User: How can a nanobody grip the helices of human Alsin (ALS2), where oily side chains that favor burial lie among polar and charged ones that need water or a bonding partner?

The target is: GYIASLHELATTERRFYSKLSDIKSQILRPLLSLENLGTTTTVQLLQEVASRFSKLCYLIGQHGASLSSFLHGVKEARSLVILKHSSLFLDSYTEYCTSITNFLVMGGFQLLAKPAIDFLNKNQELLQDLSEVNDENTQLMEILNTLFFLPIRRLHNYAKVLLKLATCFEVASPEYQKLQDSSSCYECLALHLGRK

The starting nanobody is: EVQLVESGGGVVQPGRSLRLSCAASGFTFREFAMHWVRQAPGKGLEWIGNIYFNGSTHYNPSLKSLVTISRDDSTNTLYLQMNSLRAEDTAIYYCARMWSDVWTGESHSFDSWGKGTLVTVSS

Backbone model:
């Protein structure tokens, strides 16, 4: 019911935060510390990706921590971050997804210098684990795409949790309508960002 | 440049209440978790609590019933409300921002904090 859905949101948010933190510390940070990474334009675009990724990760970390406090403190559903502060959340997801899309449209990881490509190949098993790609024959570029678009998958998950929470209220209630509208908002954004 | 300026300290009698403020500038305040920390004379730093971007708070268990942290994102101001003050609450009070650098991966390090405001609780 209601409490079970809140625990699901908290647990999956903590797990998602941990995954983003690992991507930041084990992939992005080492990659961008390399002496020769690529052209000035490619480096600038990747630096923007890392900046937006870090901001999103930080917000998600705060969200996960606040959900733990929420569950222990007995709070109303309408104080949930994904309802109350949705614009901050949606903007951060949009900014990140725009940054990775811009990077990829301009050639993406294929335009990185040899030291960067070598780093990524050396770490292909880690990249595969983090992206949860199960096929051992998946190409590096596909693994990277899957990895850096994980936030779109998360948006879909938020939409699903909001619908589960809505089922805890009468269909005619204001709470049901608000939760369903919010779910549609997250789903619509996920579809929009996915087409890019 | 990031600036955090605490105010509202002073001499106050035991049992009274006091509200401290922290004016923030140089960064997007509404996106950051903000903290209060204090240092009593001859003691180390003691974490009081924090407030996340969404207004959710977490407190040092030993102080939970005595303090309330709030924020006003429209004025970029962090607040600490202290009640039933005791002599042992005499300390310099600091506000702090925590931010893990994109490249460091470290958490729980304060990267910016103010010069503090002194609270003296005495009869």
């Amino acid at each position: 019911g209601y409490i079970a859905s809140l625990h699901e949101l908290a647990t999956t948010e903590r797990r998602f935060y941990s995954k983003l933190s690992d991507i930041k510390s084990q992939i992005l940070r080492p990659l961008l510390s390399l002496e020769n990474l690529g052209t000035t334009t490619t480096v600038q675009l990747l630096q923007e990706v890392a900046s937006r990724f870090s901001k999103l990760c930080y917000l998600i970390g705060q969200h996960g921590a606040s959900l733990s406090s929420f569950l222990h403190g007995v709070k109303e559903a309408r104080s949930l971050v994904i309802l109350k502060h949705s614009s901050l959340f949606l903007d951060s997801y949009t900014e990140y997804c725009t940054s990775i899309t811009n990077f990829l449209v301009m050639g993406g990881f294929q335009l990185l210098a040899k030291p960067a490509i070598d780093f990524l190949n050396k770490n292909q098993e880690l990249l595969q684990d983090l992206s949860e790609v199960n096929d051992e024959n998946t190409q590096l570029m596909e693994i990277l795409n899957t990895l850096f678009f994980l936030p779109i998958r998360r948006l879909h998950n938020y939409a699903k949790v909001l619908l589960k929470l809505a089922t805890c209220f009468e269909v005619a209630s204001p709470e049901y309508q608000k939760l369903q509208d919010s779910s549609s908002c997250y789903e619509c954004l996920a579809l929009h960002l996915g087409r890019k | 440049e990031v600036q955090l300026v605490e105010s509202g300290g002073g001499v106050v009698q035991p049992g009274r209440s006091l509200r401290l403020s922290c004016a923030a500038s140089g960064f997007t305040f509404r996106e950051f978790a903000m903290h209060w920390v204090r240092q009593a004379p001859g003691k180390g730093l003691e974490w009081i609590g924090n407030i996340y971007f969404n207004g959710s708070t977490h407190y040092n268990p030993s102080l939970k019933s005595l303090v309330t942290i709030s924020r006003d994102d429209s004025t970029n101001t962090l607040y600490l409300q202290m009640n039933s003050l005791r002599a042992e609450d005499t300390a310099i009070y600091y506000c702090a921002r925590m931010w893990s650098d994109v490249w460091t991966g470290e958490s729980h390090s304060f990267d910016s904090w103010g010069k503090g405001t002194l609270v003296t609780v005495s009869s």

Advisor: Its loops, CDR1 to CDR3, must match that mixture in both shape and chemistry. Every structure here, and every verdict on whether binding rises, falls or holds, is computed rather than measured. Numbering is sequential along each chain, not an antibody scheme.

User: The first step changes the binder's Val102 to Ile, in CDR3. What happens?

Advisor: Computed binding goes down sharply. Val102 has no steady contact with Alsin, and with isoleucine the nanobody cannot be placed reliably. The contacts do not explain why one extra carbon costs so much.

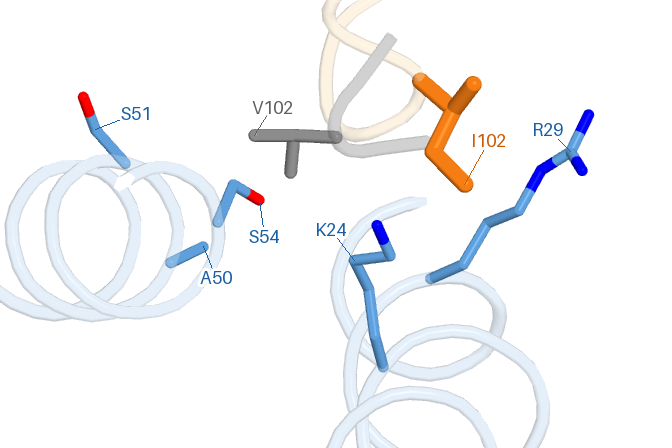
Val102 to Ile, with the old side chain gray, the new one orange, and target residues, including Lys24, Arg29 and Ser54, blue. These views use one predicted model apiece and draw its polar contacts as dashes; the description keeps to bonds found in a majority of the models.

User: What about Phe32 to Val, in CDR1?

Advisor: Predicted affinity is about level with the start, which is retained. The phenyl ring rests against Alsin's Tyr58, whereas valine only grazes it. New contacts elsewhere, including a hydrogen bond from binder Asp101 to target Tyr17, may compensate.

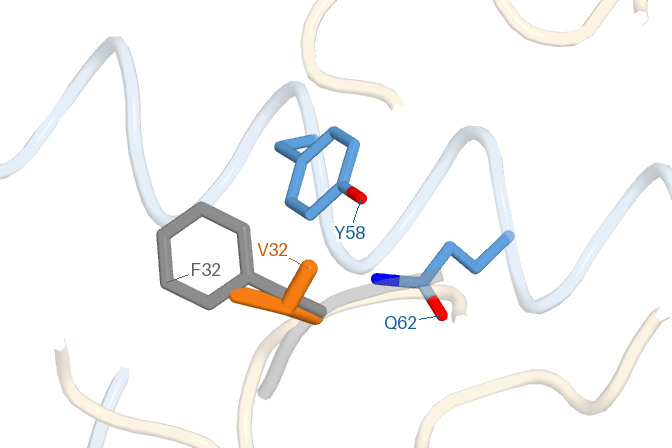
Phe32 to Val, beside target Tyr58 and Gln62.

User: And Val102 to Phe?

Advisor: This scores above the start and becomes the best design so far. Where valine had no steady partner, phenylalanine lies against Alsin's Tyr17, Tyr58, Gly61 and Gln62. Its broad, nonpolar ring probably covers surface that the shorter, branched side chains cannot reach.

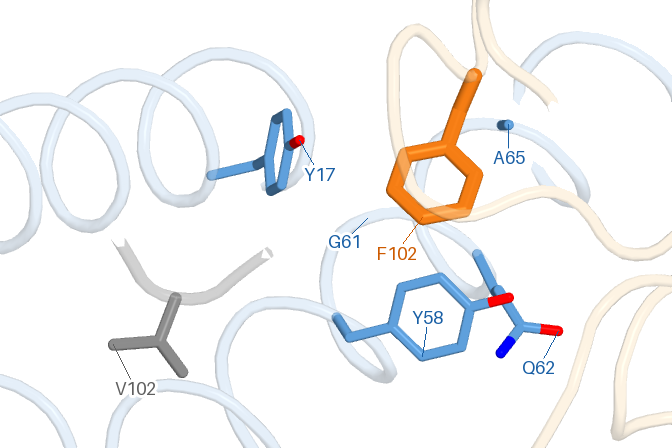
Val102 to Phe near target Tyr17, Tyr58, Gly61 and Gln62, with the old binder laid onto the new pose.

User: What comes of taking that Phe102 to His?

Advisor: The replacement is predicted to weaken binding, so phenylalanine stays. The pose shifts, and histidine holds none of the former ring's contacts. Being smaller and more polar, it may gain less from leaving water.

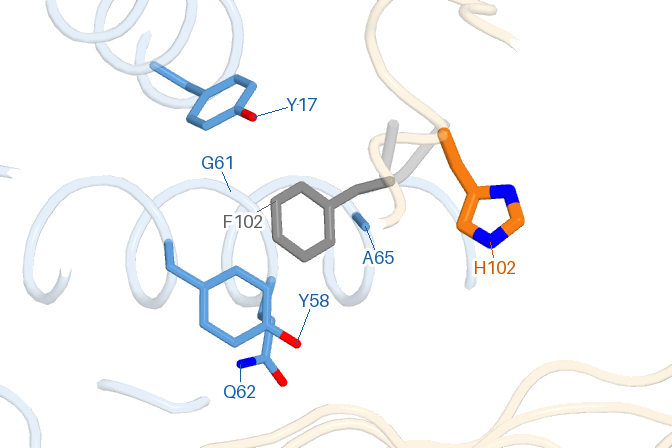
Phe102 to His, with target Tyr17, Tyr58, Gly61 and Gln62.

User: Suppose Phe53 to Ser in CDR2 comes with Met98 to Val in CDR3?

Advisor: The pair scores far below the best design so far, and no dependable pose emerges. Phe53 had nestled among Alsin's Leu59, Gln62, His63, Leu88 and Phe89, while Met98 made a backbone hydrogen bond to target Tyr58. Removing a ring from that largely oily patch is a plausible cause, but the two effects cannot be separated.

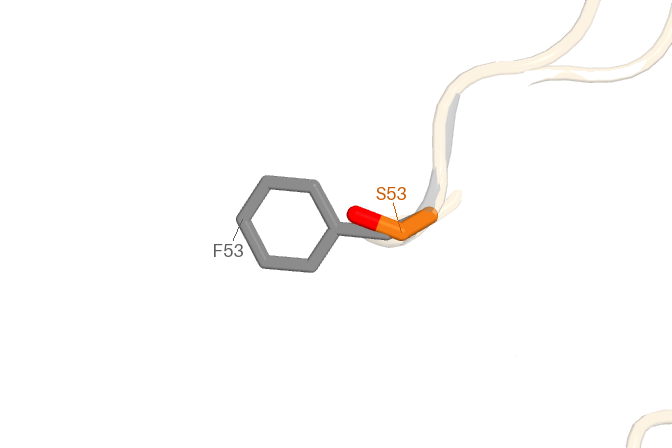
Phe53 to Ser, with the old binder laid onto the new pose.

User: And Asn54 to Gly in CDR2, together with Met98 to Val?

Advisor: Predicted affinity is much lower, and neither is kept. The hydrogen bond from Asn54 to Alsin's Ser66 gives way to a backbone bond from glycine to its Lys84, while Val98 preserves the bond to target Tyr58. Glycine may loosen its loop, or branched valine may crowd the base of CDR3. Val98 appears in both losing pairs but is never tested alone.

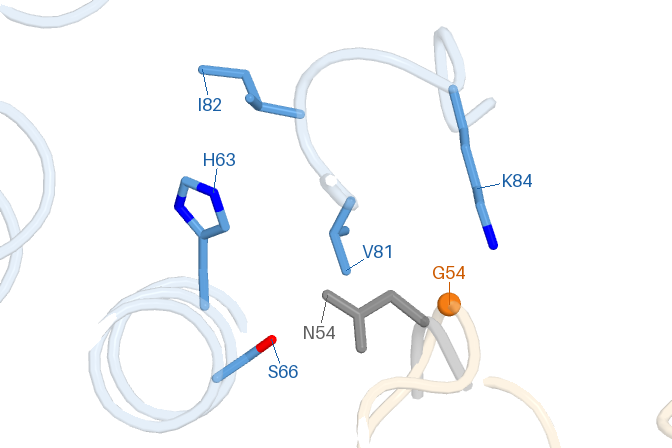
Asn54 to Gly, near target Ser66, Val81 and Lys84.

User: How about Asn54 to Ser, with Trp99 to Ser in CDR3?

Advisor: Computed binding goes up, and both join Phe102 in the best design so far. Ser54 keeps the hydrogen bond to Alsin's Ser66 and also touches its Val81. Binder position 99 only brushes target Tyr58, before and after.

The pose shifts too. Binder Phe53 gains target Val81 and His85, and Phe102 now sits among Alsin's Lys24, Leu28, Arg29, Leu32, Ala50 and Ser54. Smaller side chains may permit this reseating, though neither replacement can take the credit alone.

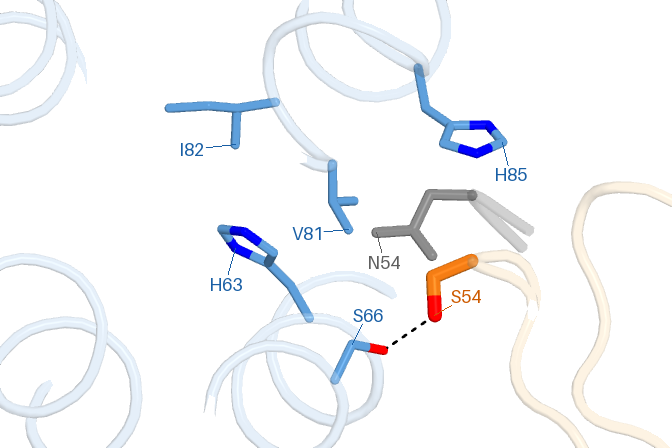
Asn54 to Ser, near target Ser66, Val81 and His85.

User: What does Phe32 to His do?

Advisor: Computed binding is essentially unchanged, and Phe32 stays. Histidine still leans on Alsin's Tyr58 and adds a hydrogen bond to it. Elsewhere, binder Glu106 trades a salt bridge with target Arg29 for hydrogen bonds to Tyr17 and Ser21, so gains and losses may cancel.

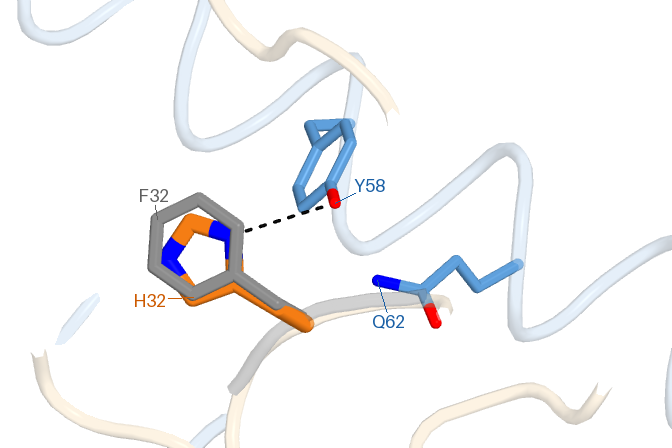
Phe32 to His, beside target Tyr58 and Gln62.

User: And Trp103 to Arg, in CDR3?

Advisor: This step is predicted to weaken binding greatly and is dropped. Tryptophan lies against Alsin's Arg29 and Leu32, whereas arginine, in a shifted pose, merely skims its Tyr17 and Asp22. An aromatic face suits both a leucine and an arginine neighbor, while a second positive charge would probably be repelled.

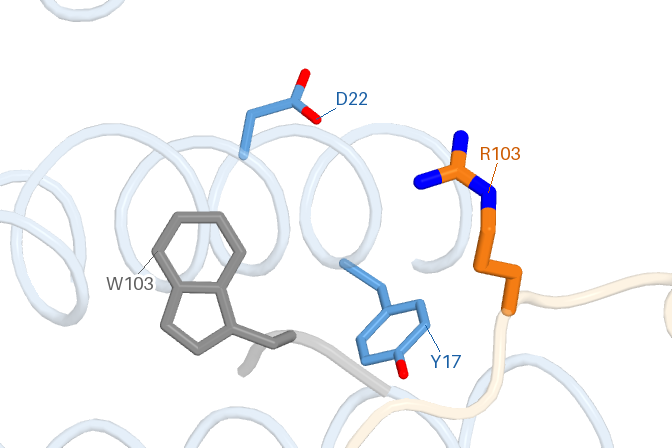
Trp103 to Arg near target Tyr17 and Asp22, with the old binder laid onto the new pose.

User: What follows from Phe102 to Gln?

Advisor: Computed binding goes down steeply, so Phe102 remains. The ring's contacts around Alsin's Leu28, Leu32 and Ala50 vanish, the nanobody moves, and glutamine finds no lasting partner. A flexible polar amide seems a poor substitute on that hydrocarbon surface.

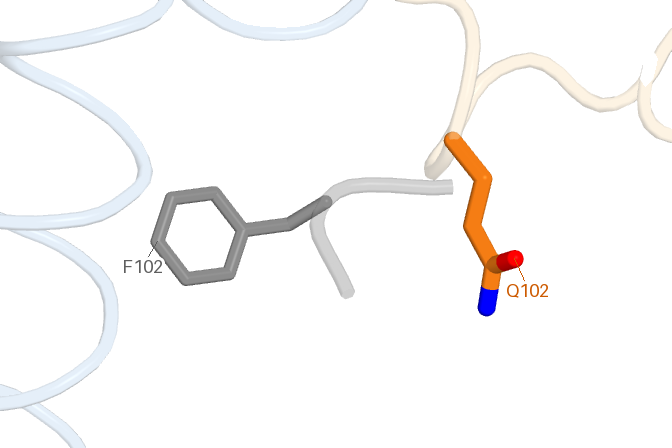
Phe102 to Gln, with the old binder laid onto the new pose.

User: How does Phe32 to Tyr fare?

Advisor: It scores slightly above the best design so far and is carried forward. Tyrosine preserves the ring contact with Alsin's Tyr58 and adds a hydrogen bond to its Lys55. The modest gain probably comes from supplying a hydroxyl without sacrificing packing.

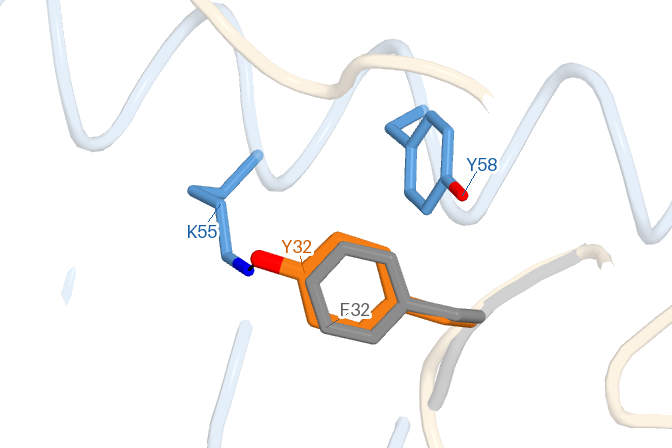
Phe32 to Tyr, beside target Lys55 and Tyr58.

User: And Phe53 to Trp?

Advisor: Predicted affinity is lower, so Phe53 stays. Tryptophan keeps the same neighbors, adds Alsin's His63 and hydrogen bonds to the backbone of its Leu59. However, binder Tyr32, Asp101 and Trp103 lose their hydrogen bonds to target Lys55, Ser54 and Arg29, respectively. Accommodating the larger ring may disturb the other loops.

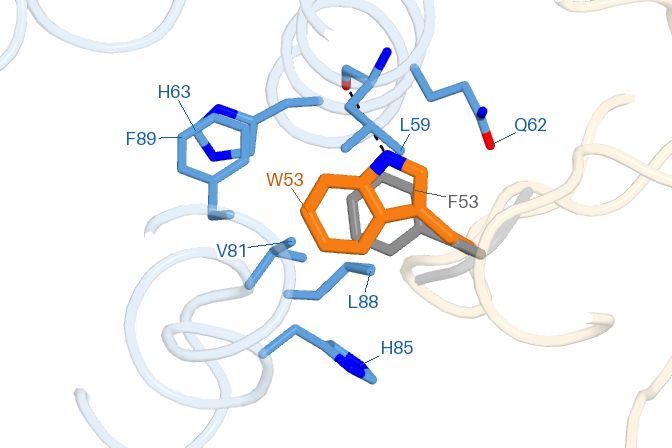
Phe53 to Trp, among target Leu59, His63, Val81, Leu88 and Phe89.

User: What about Asp101 to His, in CDR3?

Advisor: That scores far below the best design so far and is set aside. Aspartate makes a backbone hydrogen bond to Alsin's Ser54, while histidine hardly reaches its Lys24. The pose shifts, and hydrogen bonds to target Lys55 and Ser66 also disappear. Aspartate may help shape the loop, although the contacts do not establish this.

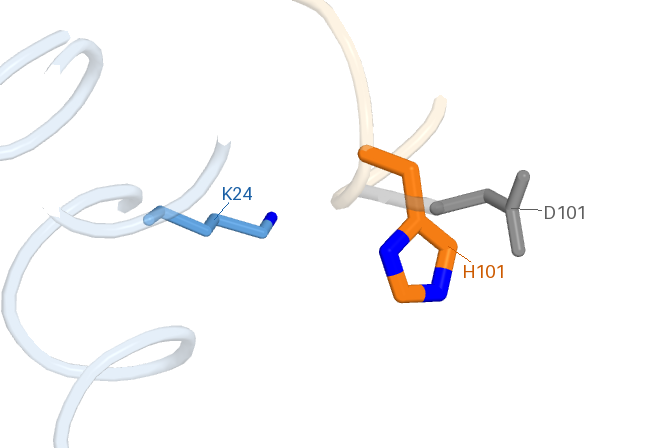
Asp101 to His near target Lys24, with the old binder laid onto the new pose.

User: And Trp103 to Ile?

Advisor: Computed binding goes down by a large margin. Isoleucine still touches Alsin's Arg29 but loses tryptophan's backbone hydrogen bond to it and the contact with Leu32. Binder Ser100 and Asp101 also lose their backbone bonds to target Ser54. Hydrophobicity alone apparently cannot replace the wide, flat indole.

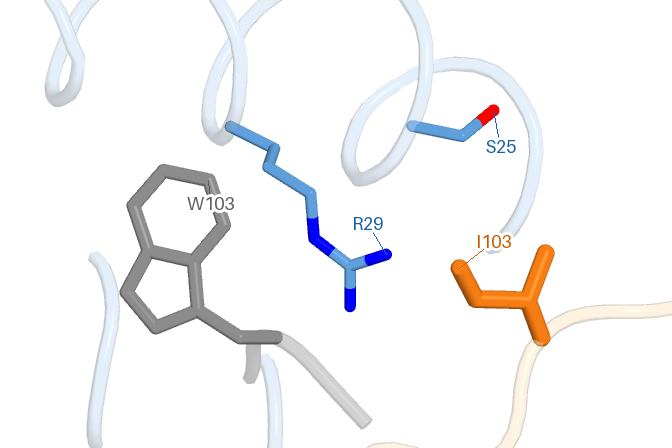
Trp103 to Ile, beside target Ser25 and Arg29.

User: Which design comes out best overall, and what does this target want?

Advisor: The design combining Phe32 to Tyr, Asn54 to Ser, Trp99 to Ser and Val102 to Phe. It scores far above the start, with a confidently predicted interface.

Its sequence is: EVQLVESGGGVVQPGRSLRLSCAASGFTFREYAMHWVRQAPGKGLEWIGNIYFSGSTHYNPSLKSLVTISRDDSTNTLYLQMNSLRAEDTAIYYCARMSSDFWTGESHSFDSWGKGTLVTVSS

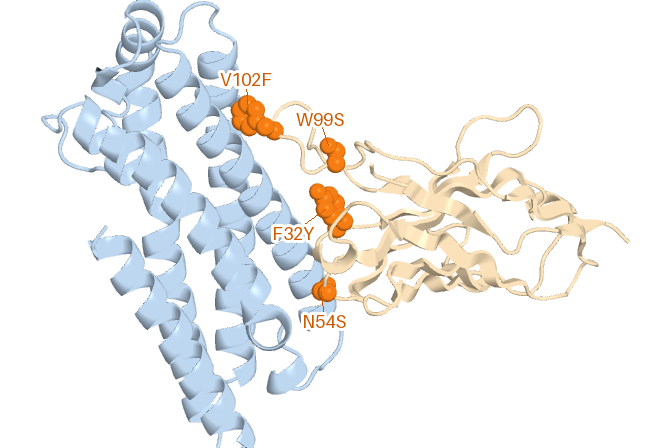
The final complex, with Alsin pale blue, the binder pale orange and the side chains that differ from the start as orange spheres.

The predictions favor aromatic binder side chains on two patches: Phe53 against Alsin's Leu59, Val81, Leu88 and Phe89, and Phe102 with Trp103 around its Arg29 and Leu32. Between them, target Tyr58 and Gln62 hydrogen bond to the binder's backbone. They also favor keeping the binder's Asp101, pairing serines at 54 and 99, and, slightly, tyrosine at the otherwise tolerant position 32.

They disfavor isoleucine, histidine or glutamine at 102, arginine or isoleucine at 103, histidine at 101, tryptophan at 53, and Val98 paired with Ser53 or Gly54. A replacement is best judged across the whole interface, since extra local contacts can accompany weaker predicted binding.